# Nanobody variants against an antibiotic biosynthesis monooxygenase

A glutamate stands out among the mostly hydrophobic strand residues of this site, which also takes in helices and loops. The target is an antibiotic biosynthesis monooxygenase from Alphaproteobacteria, and the binder was a 123-residue nanobody. All structures and binding outcomes here were computed, not measured.

Target sequence: MIIVNGKIETGTAEDIERVSAALRARMERTRQEPGCIDYSFAIEVGAPNVMHVLEKWESEDALNTHLQVPDEAFSQAIATANVKSASIIAYTATGERVLR

Starting nanobody: QVQLQESGGGLVQAGGSLRLSCAASERTVILGQVGWFRQAPGREREFLAQIDIGYGIPYYAESVKDRTTISRDNAKNTVYLEMNNLNADDTGIYFCAAIRRGTSLEDGVADYWGQGTQVTVSS

Modelled complex:
């Protein structure tokens, strides 16, 4: 099982709002892909120019297949978001337990 | 082991454009960042640009950002560099580099390096 955790900082909150339709479309399409368990963009409380990426994939193969799906519209949109920094990291999870 | 192969170098007229390709021997999606460097004769290797493979977020060196575009095509396992308005100072060997983990190639530390492709700008 693969967990992806990312943090993206834009210049302003309006930079994220400007691309929000592309973000929603990406989430809707990706959630339909084989092996996608969770896929979300979320705004950081108290920092409206900071967005978190939360993904969960059944396997590394599912994630790798997703990354090969063409999404030129998303790539073009995210290039306009005035991104100042980004860190997106995949982790191999060996187990999970329910806390709530 | 990932092998990187640059192509698209050669002779270019001043004011013209270069368009380079970096092909990976394995799927690029196993890499975090792929980027480009160049080395002019008698100078140290210089960072130009990098792109995040997963999301396609580009990052450019300040000196070239106004005339440079990096892009990727994960279906073809290839990263591209385009640079416009070339001048003689752009002459050098252009290298593709990649890192599996990490967020930056800018300090010149990479897991994989290509052999380089020569670009020569004539007046």
């Amino acid at each position: 099982m693969i967990i992806v955790n990312g943090k993206i900082e834009t210049g302003t909150a309006e930079d994220i709002e400007r691309v929000s339709a592309a973000l929603r479309a990406r989430m809707e399409r990706t959630r339909q892909e084989p092996g996608c368990i969770d896929y979300s963009f979320a705004i950081e409380v108290g920092a409206p120019n900071v967005m978190h990426v939360l993904e969960k994939w059944e396997s590394e193969d599912a994630l790798n297949t997703h990354l090969q799906v063409p999404d030129e519209a998303f790539s073009q949109a995210i290039a306009t978001a005035n991104v100042k920094s980004a860190s997106i990291i995949a982790y191999t999870a060996t187990g999970e337990r329910v806390l709530r | 082991q990932v092998q990187l192969q640059e192509s698209g170098g050669g002779l270019v007229q001043a004011g013209g454009s270069l368009r380079l390709s970096c092909a990976a021997s394995e799927r690029t999606v196993i890499l975090g960042q792929v980027g480009w460097f160049r080395q002019a004769p008698g100078r140290e290797r210089e960072f130009l640009a990098q792109i995040d493979i997963g999301y396609g977020i580009p990052y450019y060196a300040e000196s070239v950002k106004d005339r440079t575009t990096i892009s990727r095509d994960n279906a073809k396992n290839t990263v591209y560099l385009e640079m416009n308005n070339l001048n003689a100072d752009d002459t050098g060997i252009y290298f593709c580099a990649a890192i599996r983990r990490g967020t930056s190639l800018e300090d010149g530390v990479a897991d994989y390096w290509g052999q380089g492709t020569q670009v020569t700008v004539s007046s």

Numbering is sequential along each chain and follows no antibody scheme. The starting design, which the model could not place confidently on the target, served as the first running best.

## 1. Y to Q at position 55

In a word, the prediction for Y to Q at position 55 was worse. This CDR2 change traded an aromatic ring for a flexible amide. Neither design had a reliable pose, so contacts could not explain the result, and tyrosine stayed.

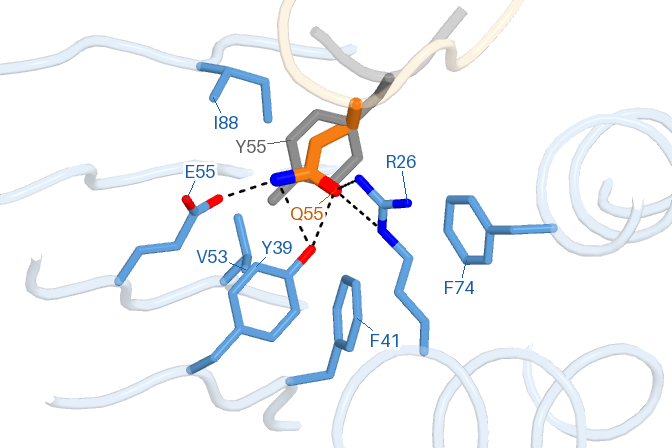
Y (gray) to Q (orange) at position 55, with target R26, Y39, F41, V53, E55, F74 and I88 in blue. Throughout, dashed lines are the polar contacts of just the one model drawn; the text counts only contacts that most of the models share.

## 2. Y to L at position 55

Predicted affinity after Y to L at position 55 stayed about level with the running best. The placement remained uncertain, though leucine faring better than glutamine hinted that hydrophobic character mattered here. The change was not kept.

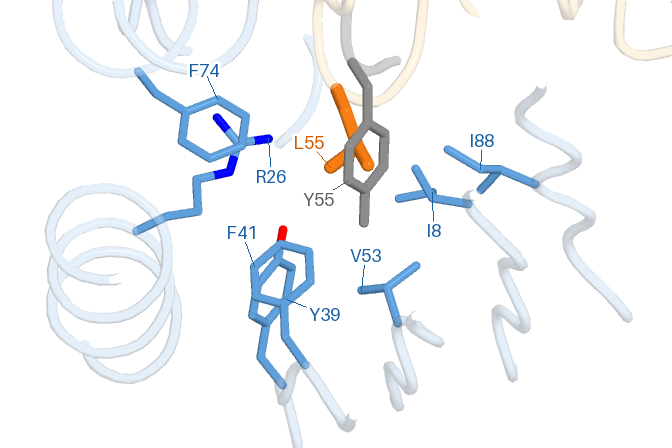
Y to L at position 55, with target I8, R26, Y39, F41, V53, F74 and I88.

## 3. R to S at position 27

In the computational screen, R to S at position 27 was predicted to strengthen binding. With a small hydroxyl side chain replacing the long, charged one in CDR1, the binder took a confident pose, and S27 hydrogen-bonded to target Q68. Arginine may have hindered that approach. This variant became the running best.

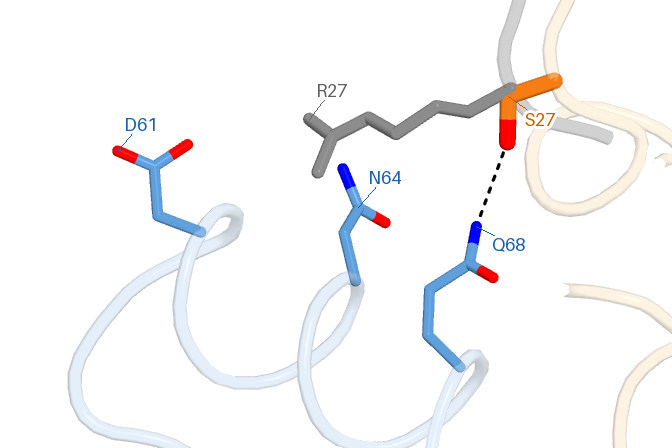
R to S at position 27, with target D61, N64 and Q68.

## 4. T to D at position 103

Carrying T to D at position 103, the binder was expected to bind much like the running best. In CDR3, threonine had rested against target S87, whereas aspartate only grazed A86 and S87. That packing seemed to matter little, and the change was dropped.

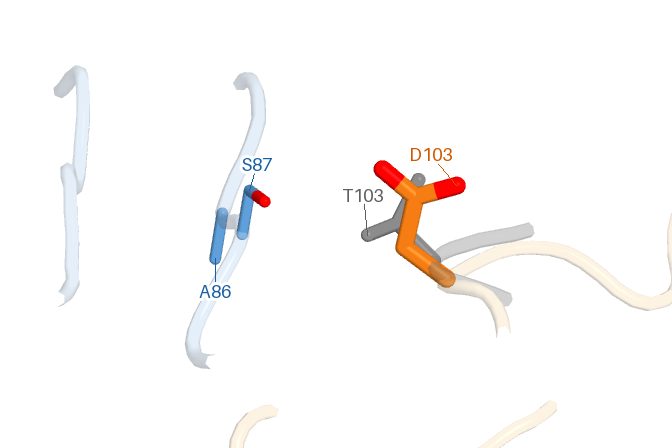
T to D at position 103, with target A86 and S87.

## 5. Y to F at position 55

The computed effect of Y to F at position 55 was, in a word, neutral. Tyrosine had hydrogen-bonded to target Y39 and E55 while packing against F41, V53, F74 and I88. Phenylalanine lost the bonds but kept the packing and added target I8 and R26, which may have compensated. Tyrosine was retained.

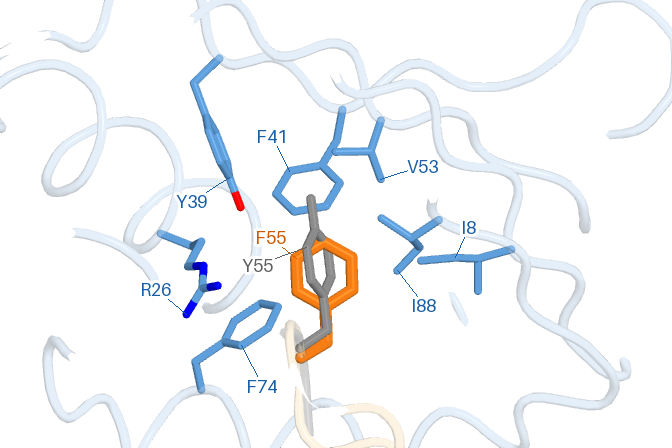
Y to F at position 55, with target I8, R26, Y39, F41, V53, F74 and I88.

## 6. G to F at position 54

Modelled affinity rose above that of the running best after G to F at position 54. Glycine had only brushed target R26 and L67, while the new CDR2 ring packed against L63, L67 and I88, probably filling vacant hydrophobic space.

Binder Y55 gained target I8 but lost its bond to Y39 and its contact with F41, and binder T103 left target S87. The change was carried forward.

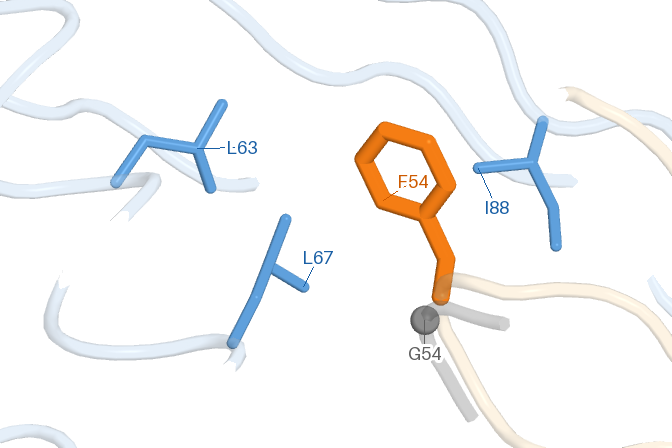
G to F at position 54, with target L63, L67 and I88.

## 7. F to T at position 54

The screen predicted that F to T at position 54 would weaken binding. Threonine still met target L67 and I88 but not L63, suggesting that it was too small. Binder Y55 regained target F41, while binder I57 lost target I8. Phenylalanine stayed.

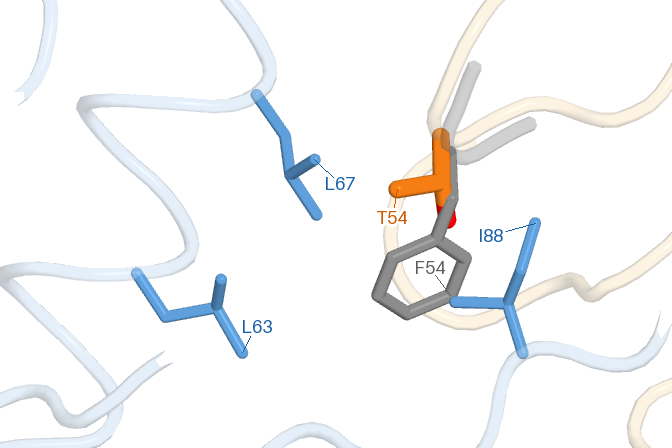
F to T at position 54, with target L63, L67 and I88.

## 8. Y to N at position 55

With Y to N at position 55, the binder was predicted to be far weaker than the running best. Tyrosine had sat against target I8, V53, F74 and I88 and hydrogen-bonded to E55. Short, polar asparagine presumably could not replace that anchor, and no dependable pose remained. The variant was discarded.

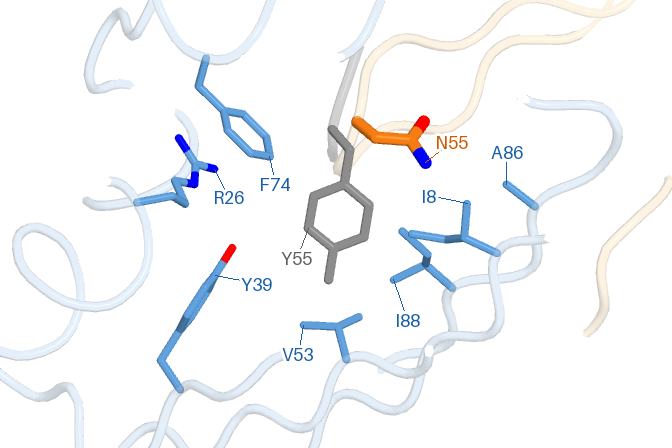
Y to N at position 55, with target I8, R26, Y39, V53, F74, A86 and I88.

## 9. I to L at position 53

Summed up briefly, the prediction for I to L at position 53 was far better. Both CDR2 side chains merely skimmed target L67, so direct contact did not explain the gain.

Elsewhere, binder S27 gained a backbone hydrogen bond to target N64, and binder I30 settled against target E60 and L63. Binder V29 and P58 lost target N64 and A79, respectively. Leucine's different branching may have helped CDR1 seat itself. This became the running best.

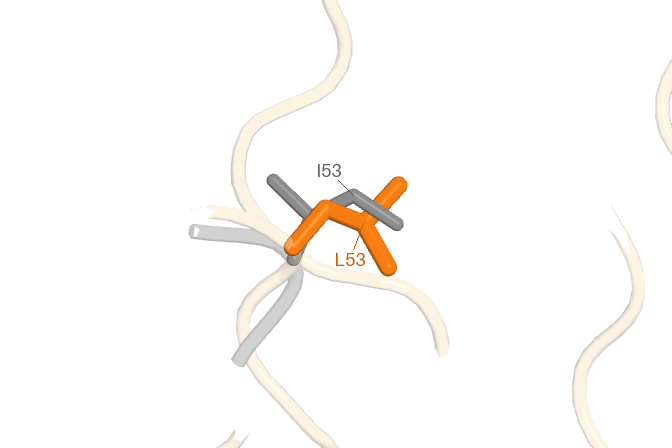
I to L at position 53, with no target residue near enough to draw.

## 10. G to T at position 32

Computed affinity fell far below that of the running best following G to T at position 32. Neither CDR1 residue touched the target consistently. However, the bond from binder S27 to target N64 vanished, as did binder I30's packing with target E60 and L63, while binder V29 met target N64 and L67. The loop may have needed glycine's small size or flexibility, and glycine was kept.

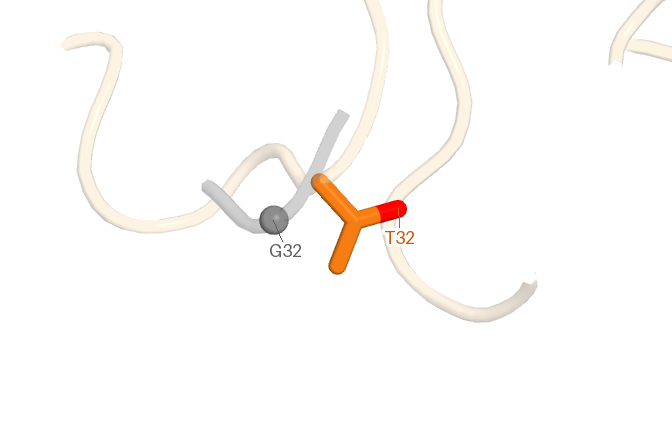
G to T at position 32, with no target residue near enough to draw.

## 11. F to G at position 54

In the screen, F to G at position 54 was predicted to weaken binding greatly. The ring had by now been lying against target V4, L63, L67 and I88. Without it the binder could not be placed reliably, consistent with an anchoring role, and the reversal was rejected.

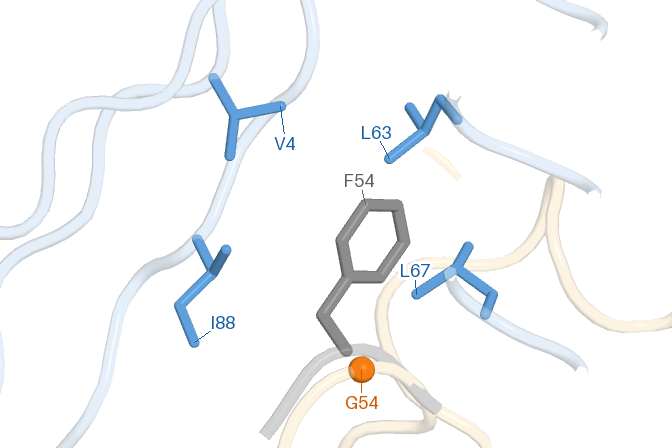
F to G at position 54, with target V4, L63, L67 and I88.

## 12. R to N at position 101

Carrying R to N at position 101, the nanobody was expected to bind more strongly than the running best. The change removed a positive charge from CDR3, but neither residue made lasting contact with the target, leaving the gain unexplained. The variant became the running best.

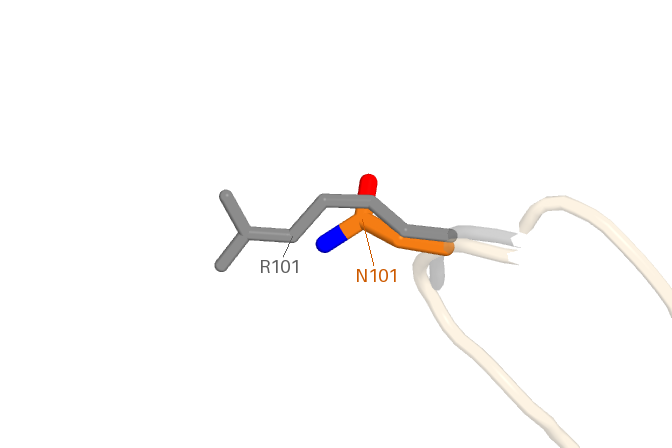
R to N at position 101, with no target residue near enough to draw.

## 13. G to E at position 56

The one-word prediction for G to E at position 56 was worse. Glycine in CDR2 had lightly touched target I78, and glutamate formed a hydrogen bond to target S75.

Binder V29 gained target N64, L67 and Q68, but binder S27 lost its bond to N64, and binder I30 lost target E60 and L63. That rearrangement apparently outweighed the new bond, and glycine stayed.

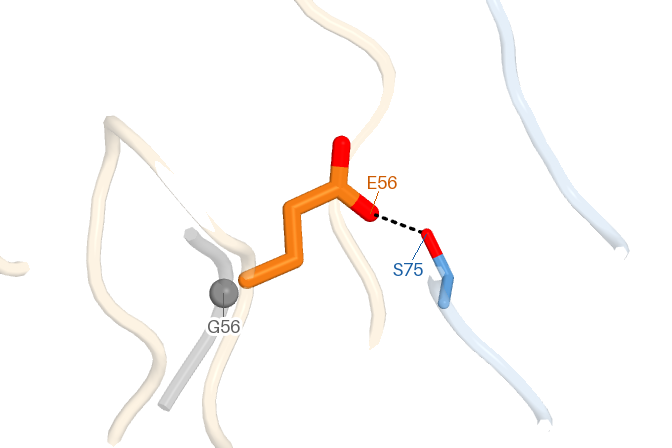
G to E at position 56, with target S75.

## 14. Y to F at position 55

Against the current running best, predicted affinity dropped sharply after Y to F at position 55. Tyrosine had packed against target G6, I8, V53, E55, F74 and I88 and hydrogen-bonded to E55. Phenylalanine added target F41 but lost G6 and E55, including the bond. Binder S27, D52 and F54 also lost their links to target N64, I88 and V4, respectively.

The same change had been neutral in variant 5, so the hydroxyl seemed to matter more once the neighbouring residues had changed. Tyrosine was kept.

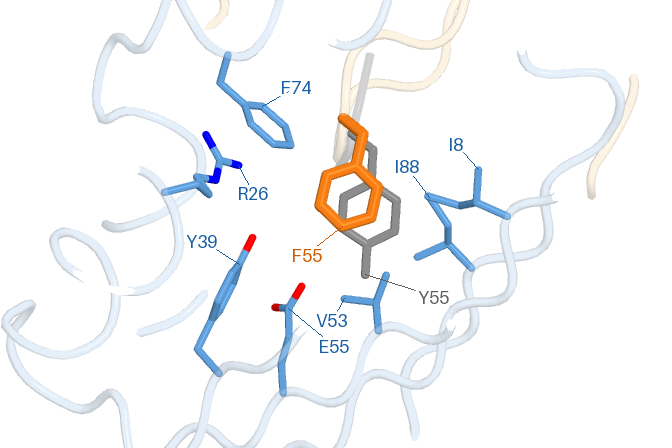
Y to F at position 55, with target I8, R26, Y39, V53, E55, F74 and I88.

## 15. F to G at position 54

Screened again, now alongside binder N101, F to G at position 54 was predicted to weaken binding severely. The ring's packing gave way to glancing contact with target R26 and L67, and the pose moved. Binder S27 bonded to target Q68 instead of N64, binder V29 met target L67 and Q68, and binder I30 left target E60 and L63. The running best was unchanged.

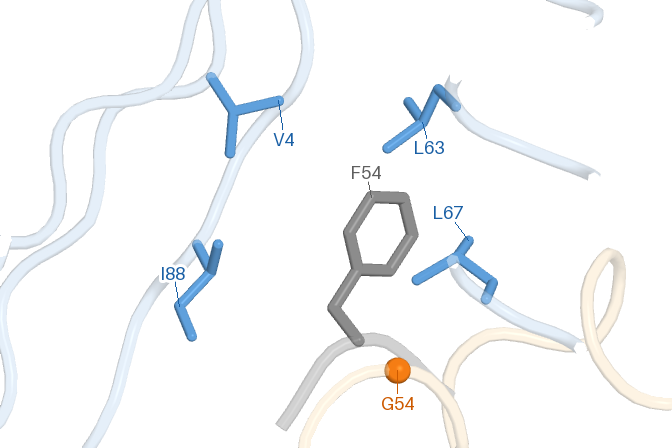
F to G at position 54, with target V4, L63, L67 and I88.

## 16. F to Y at position 54

With F to Y at position 54, the binder was modelled as far weaker than the running best. Tyrosine kept the contacts with target V4, L63, L67 and I88 and added packing and a hydrogen bond to E55, but the binder shifted.

Binder V29 and P58 gained target L67 and A79, respectively, while binder S27 lost its bond to target N64 and binder I30 lost target E60 and L63. Accommodating the hydroxyl probably displaced CDR1. The change was dropped.

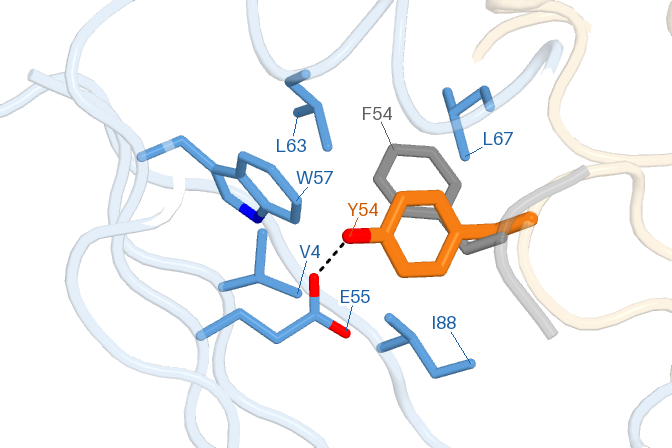
F to Y at position 54, with target V4, E55, W57, L63, L67 and I88.

## What this target wants from a binder

The best design overall was variant 12, predicted to bind far better than the start and modelled with a confident interface. It carried R to S at position 27, I to L at position 53, G to F at position 54 and R to N at position 101.

Final nanobody: QVQLQESGGGLVQAGGSLRLSCAASESTVILGQVGWFRQAPGREREFLAQIDLFYGIPYYAESVKDRTTISRDNAKNTVYLEMNNLNADDTGIYFCAAIRNGTSLEDGVADYWGQGTQVTVSS

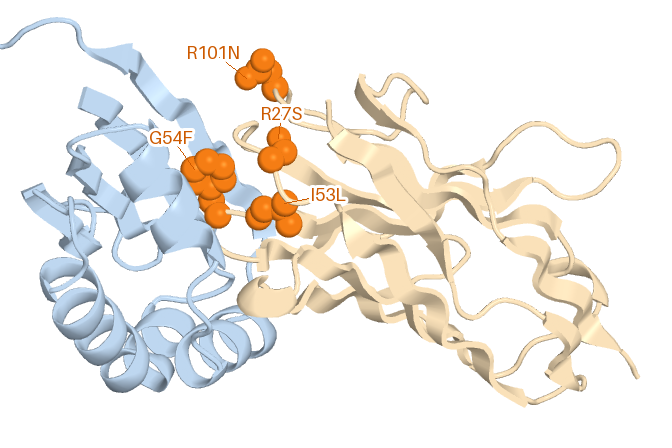
The final complex, with the target pale blue, the binder pale orange and side chains that differ from the start as orange spheres.

The predictions favored two adjacent aromatic residues in CDR2. Phenylalanine at position 54 suited the hydrophobic patch of target V4, L63, L67 and I88. Tyrosine at position 55 offered a ring for target I8, V53, F74 and I88, and a hydroxyl for target E55. Beside them, binder D52 met target I88, and binder I57 lay against target I8, I78 and V83.

Along the target's helical residues, the favored pose had a small serine at binder position 27 with a backbone hydrogen bond to N64, and hydrophobic binder I30 against E60, L63, N64 and L67. Binder framework residue N74 bonded to the backbone of target L67 and packed against L67 and Q68. Binder positions 30, 52, 57 and 74 were never varied, so their preferences remained untested. Leucine at 53 and asparagine at 101 were favored despite little or no direct contact.

The predictions disfavored glycine, threonine or tyrosine at binder position 54, amides at 55, and removal of the Y55 hydroxyl in the final setting. They also preferred glycine to threonine at 32 and to glutamate at 56. An added hydrogen bond did not improve predicted binding when it came with the loss of CDR1's contacts through S27 and I30.